The surface our binder covers is mostly loops, with a few helix residues and a little strand, and it mixes nonpolar side chains, glycines and charged groups. It belongs to a two-component response regulator from Alphaproteobacteria.

Here is the target: MPMRAFRTAPRSDALRILIVEDEALVALEIEGMLAMAGHEPVGQADDLPSALAAAESEKPDLALVDIQLAQGTSGLDVAAALKERGVPVLFATGNCPTERGRGLALGCLHKPISDRALAAAIETAGAVLRGTPLPAHIPSALHLY

And here is our starting binder, an antibody Fv: VH: QVQLQESGPGLVKPSETLSLTCTVSGFLVSEYHHHWVRQAPGKGLEWLGVILSIGFTLYNTPFTSRLTISVDTSKNQFSLKLSSVTAADTAVYYCARAYNGALDHWGQGTLVTVSS VL: EIVLTQSPDFQSVTPKEKVTITCRASQSVGDRLHWYQQKPDQSPKLLIKHATTLVSGIPSRFSGSGSGTDFTLTINSLEAEDAATYYCQQSKFFPNTFGQGTKLEIK

Every structure and binding effect we discuss is a model's prediction, not an experimental finding. Numbering runs sequentially along each chain. Binder residues are marked VH or VL, and unmarked residues are the target's. Each mutant is made from the best design so far, which we call the parent.

## Mutant 1: VH 56

We begin with aspartate in place of VH Phe56, whose ring lies against Lys83 and the loop from Gly103 to Leu106. Against the parent, this mutant likely loses on binding by a wide margin. It has no reliable modelled pose, but a charge would presumably be costly to bury on this largely nonpolar patch.

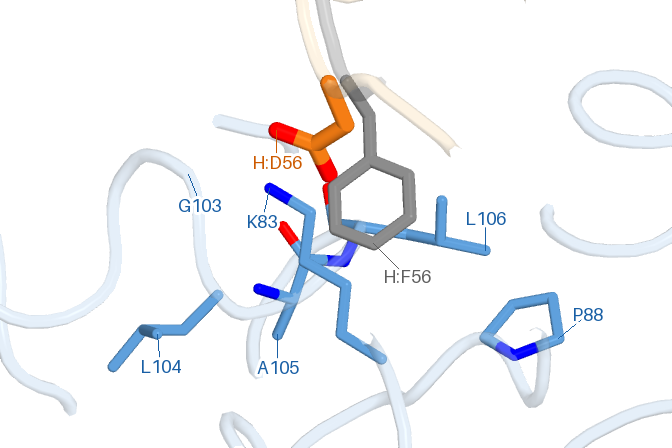
Aspartate (orange) in place of VH Phe56 (gray), laid onto the parent's pose, with target residues Lys83, Pro88 and Gly103 to Leu106 in blue. Throughout, dashed lines are the polar contacts of just the one model drawn; the text counts only contacts that most of the models share.

## Mutant 2: VH 58

Now consider phenylalanine in place of VH Leu58, which rests on Gly86. With the parent as the baseline, this raises predicted affinity greatly, and we carry it forward. The ring keeps Gly86 and also reaches Pro88. Exposed glycine backbone beside a proline probably makes a good seat for a flat aromatic face.

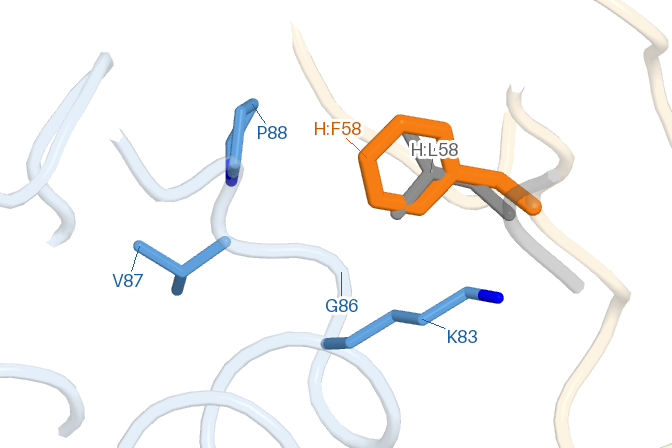
Phenylalanine in place of VH Leu58, with Lys83, Gly86, Val87 and Pro88.

## Mutant 3: VL 93

Here we have glutamate in place of VL Phe93, which leans on Lys59. The mutant is predicted to associate far less readily than the parent. Despite the nearby lysine, glutamate finds no lasting contact. VH Ile54 also loses Leu106, and VL Phe94 loses Gly86, suggesting that the disturbance spreads across the interface.

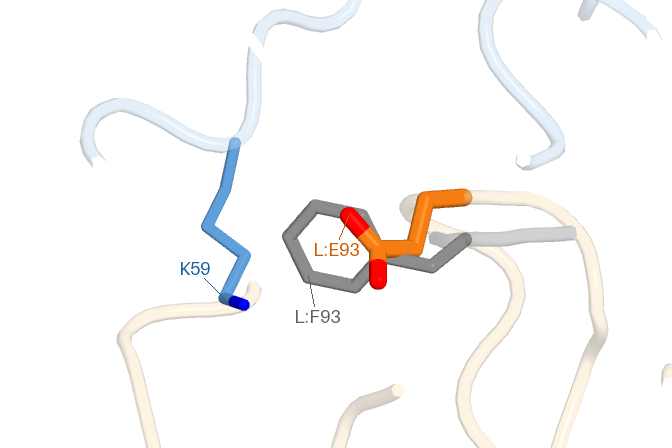
Glutamate in place of VL Phe93, with Lys59.

## Mutant 4: VL 94

One residue along comes asparagine in place of VL Phe94, which covers Gly86 in the parent. With this mutation, binding is expected to weaken sharply. Asparagine still touches Gly86, while VH His33 loses Leu129. A small polar amide may support the surrounding packing less well than a broad ring.

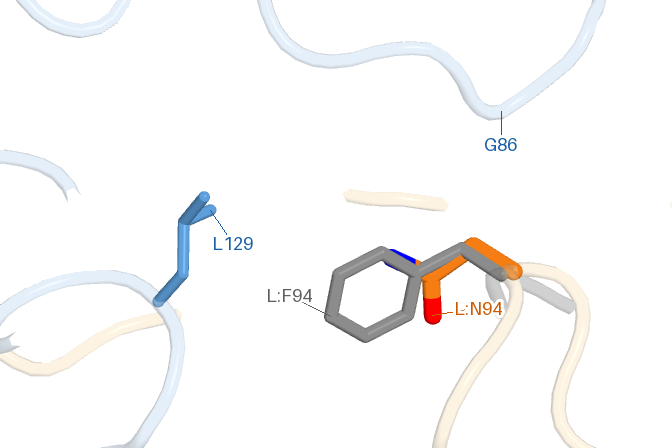
Asparagine in place of VL Phe94, with Gly86 and Leu129.

## Mutant 5: VL 93

What about isoleucine in place of VL Phe93, the ring against Lys59? Compared with the parent, it produces much looser predicted binding. There is no trustworthy pose to inspect, but being hydrophobic seems insufficient here. A branched side chain may fit along the lysine less well than a flat one.

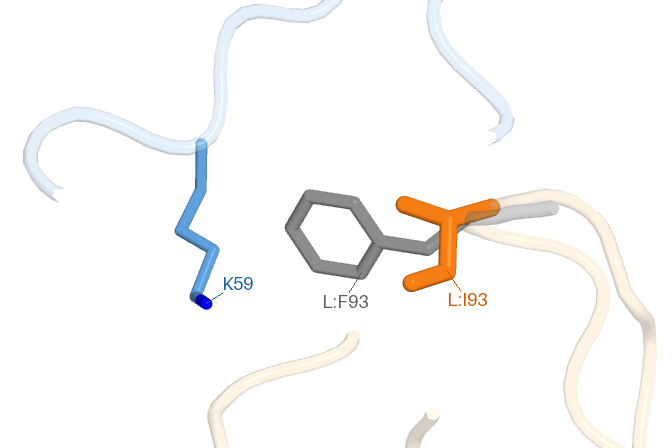
Isoleucine in place of VL Phe93, with Lys59.

## Mutant 6: VH 57

The binder now gets alanine in place of VH Thr57, which only grazes Lys83. Its modelled grip is loosened. Alanine makes a backbone hydrogen bond to Lys83, so the contacts don't explain the loss. Perhaps threonine's branched side chain helps shape the binder's loop.

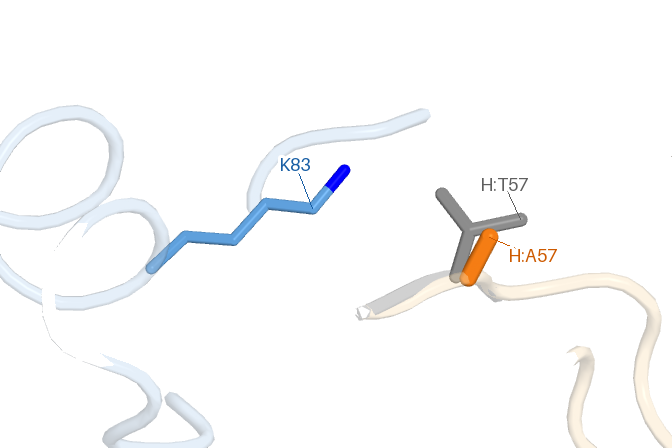
Alanine in place of VH Thr57, with Lys83.

## Mutant 7: VH 58 and VL 93

Two mutations come together: leucine in place of VH Phe58, which spans Gly86 and Pro88, and serine in place of VL Phe93, which meets Lys59. Against the parent, the pair is predicted to lose on binding. Leucine keeps only Gly86, serine brushes Asp61, and VH Thr64 picks up Glu84. Undoing the earlier gain at VH 58 could account for the loss, so we cannot judge serine separately.

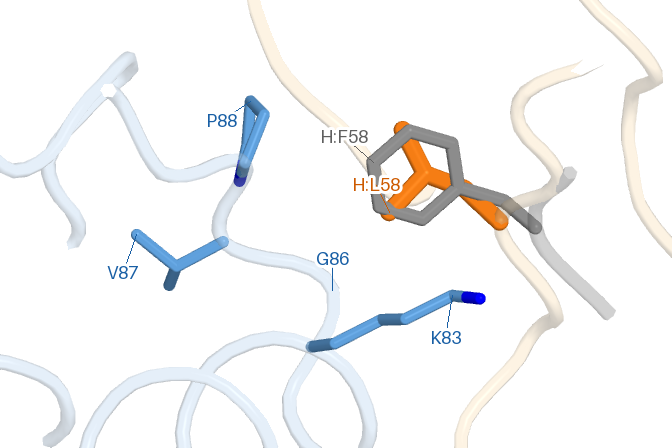
Leucine in place of VH Phe58, with Lys83, Gly86, Val87 and Pro88.

## Mutant 8: VH 99

Next is leucine in place of VH Tyr99, which lies on Thr132 and Pro133. Relative to the parent, this lowers computed affinity steeply. Leucine gives up both contacts and just skims Arg130 and Gly131. It probably lacks the reach and flat face that let tyrosine settle against the proline.

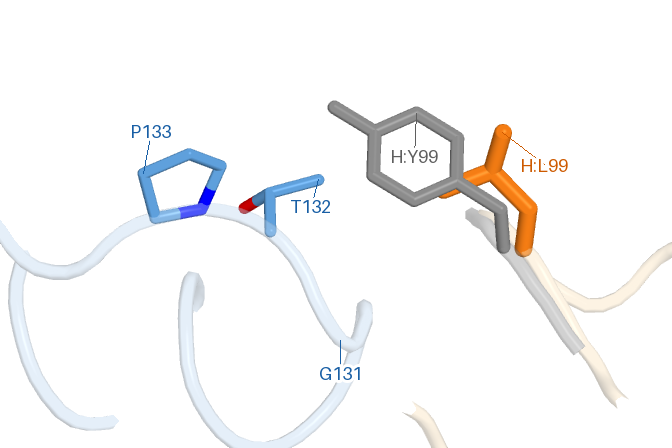
Leucine in place of VH Tyr99, with Gly131, Thr132 and Pro133.

## Mutant 9: VH 56

Take tyrosine in place of VH Phe56, the ring over Lys83 and Gly103 to Leu106. The mutant is predicted to associate about as readily as the parent, which we keep. Tyrosine preserves the packing and adds a hydrogen bond to the Leu104 backbone. That bond may merely repay the cost of taking the hydroxyl out of water.

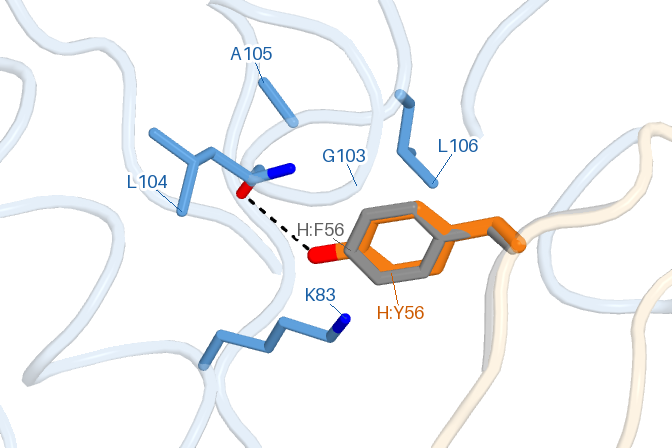
Tyrosine in place of VH Phe56, with Lys83 and Gly103 to Leu106.

## Mutant 10: VH 100

Now we have aspartate in place of VH Asn100, which touches Thr132 and shares a backbone-to-backbone hydrogen bond with Arg130. With this mutation, binding is expected to strengthen, and the mutant becomes our parent. The contacts are unchanged, so they don't explain the gain. The negative charge may attract Arg130 at a distance, though no salt bridge appears.

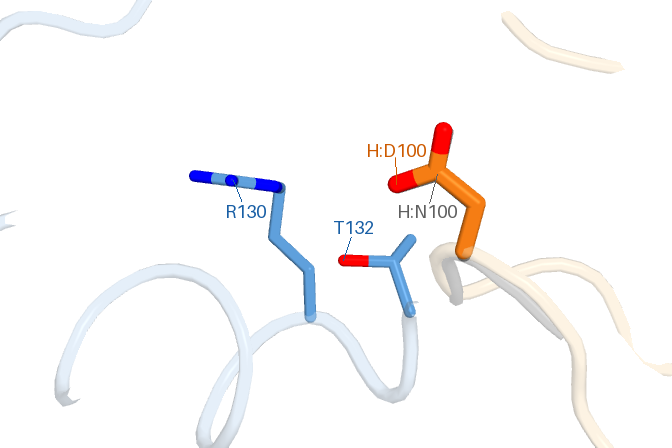
Aspartate in place of VH Asn100, with Arg130 and Thr132.

## Mutant 11: VH 100 and VL 93

This mutant has leucine in place of VH Asp100, which contacts Arg130 and Thr132, and proline in place of VL Phe93, which sits on Lys59. Together they produce far looser predicted binding than the parent's. No dependable pose emerges. Leucine removes a charge, while proline removes an aromatic ring and constrains the backbone; either or both could be responsible.

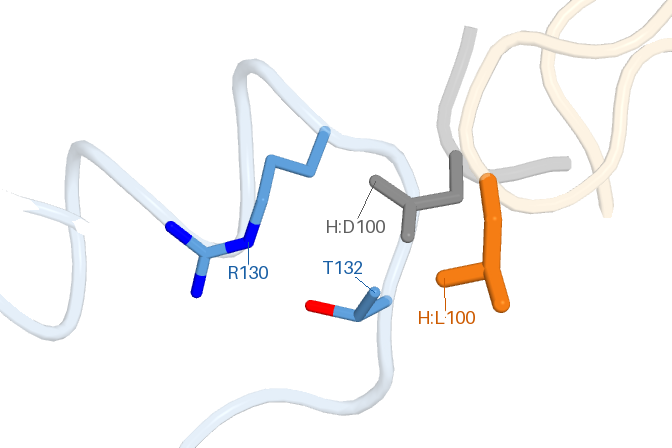
Leucine in place of VH Asp100, with Arg130 and Thr132.

## Mutant 12: VH 56 and VH 101

The binder takes leucine in place of VH Phe56, which covers Lys83 and Gly103 to Leu106, and methionine in place of VH Gly101, whose backbone hydrogen-bonds to that of Arg130. Its modelled grip is tightened, and both mutations go forward. Leucine retains Lys83, Gly103 and Leu104 but releases Ala105 and Leu106. Methionine keeps the hydrogen bond and adds packing against Arg130. That new packing may drive the gain, but neither mutation is tested alone.

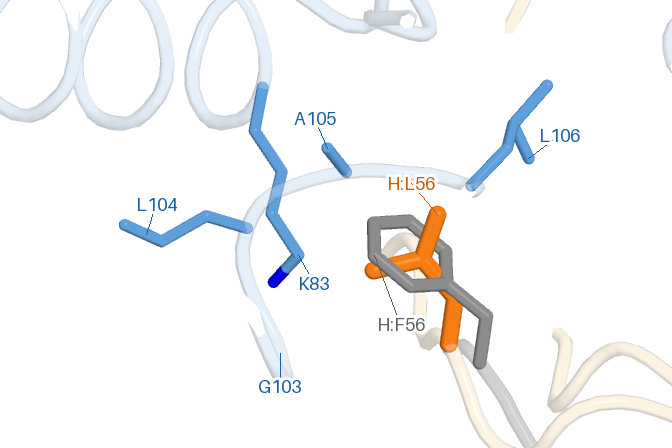
Leucine in place of VH Phe56, with Lys83 and Gly103 to Leu106.

## Mutant 13: VH 58

Consider glutamate in place of VH Phe58, which now touches Lys83 as well as Gly86 and Pro88. Against the parent, it is predicted to lose heavily on binding. The pose is too uncertain to read, but a carboxylate probably suits the glycine and proline surface poorly, even with a lysine nearby.

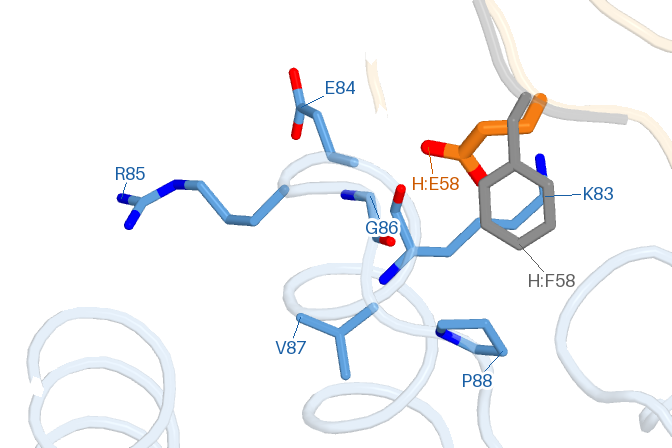
Glutamate in place of VH Phe58, laid onto the parent's pose, with Lys83 to Pro88.

## Mutant 14: VH 57 and VH 58

Here we pair glutamate in place of VH Thr57, whose backbone hydrogen-bonds to Lys83, with histidine in place of VH Phe58, the ring on Lys83, Gly86 and Pro88. Computed affinity falls far below the parent's. Glutamate forms a salt bridge with Lys83, but histidine holds only Gly86. The smaller, more polar ring may cost more than the bridge returns, although losing threonine could also contribute.

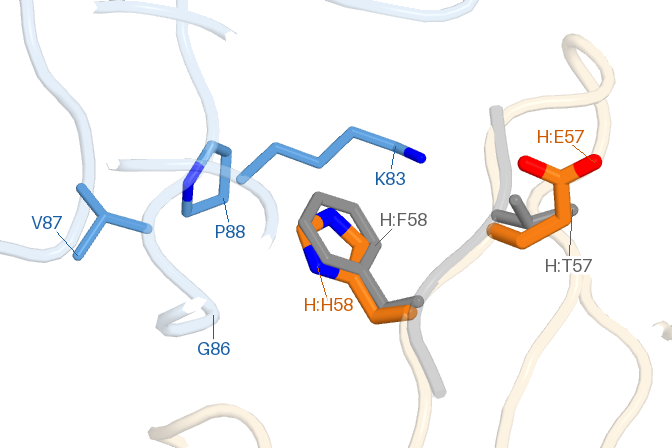
Glutamate in place of VH Thr57 and histidine in place of VH Phe58, with Lys83, Gly86, Val87 and Pro88.

## Mutant 15: VH 56 and VH 58

Now take phenylalanine in place of VH Leu56, which meets Lys83, Gly103 and Leu104, and leucine in place of VH Phe58, which meets Lys83, Gly86 and Pro88. With this swap, binding is expected to weaken greatly. VH 56 regains Ala105 and Leu106, while VH 58 keeps only Gly86. Read alongside mutant 2, this suggests that the ring matters more at VH 58.

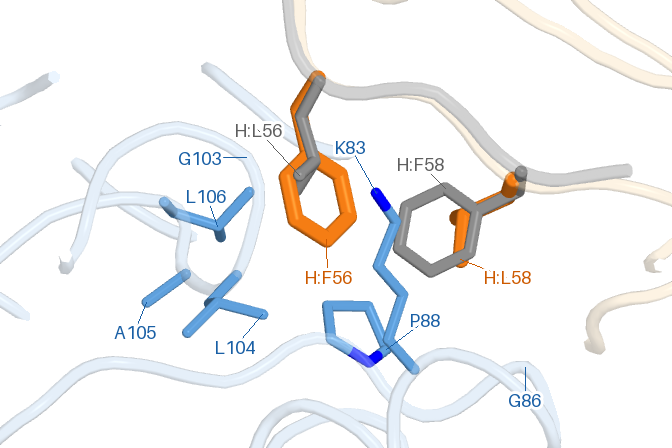
Phenylalanine in place of VH Leu56 and leucine in place of VH Phe58, with Lys83, Gly86, Pro88 and Gly103 to Leu106.

## What this target wants

Our best design is mutant 12, predicted to bind far better than the start. It carries VH Leu56, Phe58, Asp100 and Met101, with VL unchanged.

Here is its sequence: VH: QVQLQESGPGLVKPSETLSLTCTVSGFLVSEYHHHWVRQAPGKGLEWLGVILSIGLTFYNTPFTSRLTISVDTSKNQFSLKLSSVTAADTAVYYCARAYDMALDHWGQGTLVTVSS VL: EIVLTQSPDFQSVTPKEKVTITCRASQSVGDRLHWYQQKPDQSPKLLIKHATTLVSGIPSRFSGSGSGTDFTLTINSLEAEDAATYYCQQSKFFPNTFGQGTKLEIK

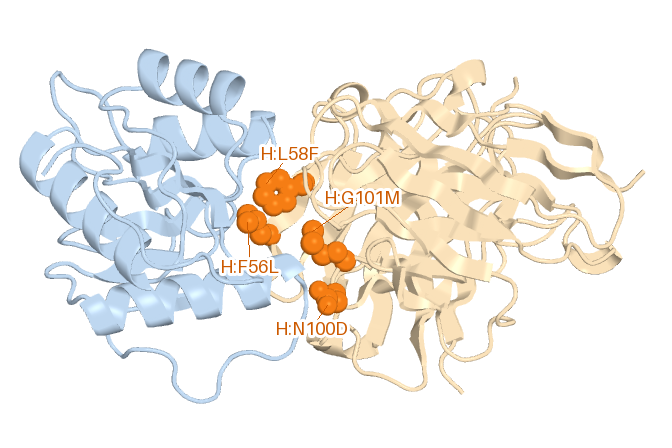
The whole final complex, with the target pale blue, the binder pale orange and side chains that differ from the start as orange spheres.

The predictions favor aromatic rings on the target's glycine and proline surfaces: VH Phe58 and VL Phe94 over Gly86 and Pro88, and VH Tyr99 over Thr132 and Pro133. They also favor keeping VL Phe93 against Lys59 and threonine at VH 57. VH 56 takes a largely nonpolar side chain, whether phenylalanine, tyrosine or, at least alongside VH Met101, leucine.

Around Arg130, the favored arrangement keeps the backbone hydrogen bonds, with aspartate at VH 100 and possibly useful methionine packing at VH 101. VH His33 hydrogen-bonds to the Val128 backbone, VH Ile54 rests on Leu106 and Val128, and VL Lys92 forms a salt bridge with Asp61, but no mutant tests those positions.

The predictions argue against acidic residues at VH 56, VH 58 and VL 93, however inviting the nearby lysines look, and against trading the rings at VH 58, VH 99 or VL 93 for branched aliphatic side chains. On this surface, they favor preserving close packing over simply adding a hydrogen bond or salt bridge.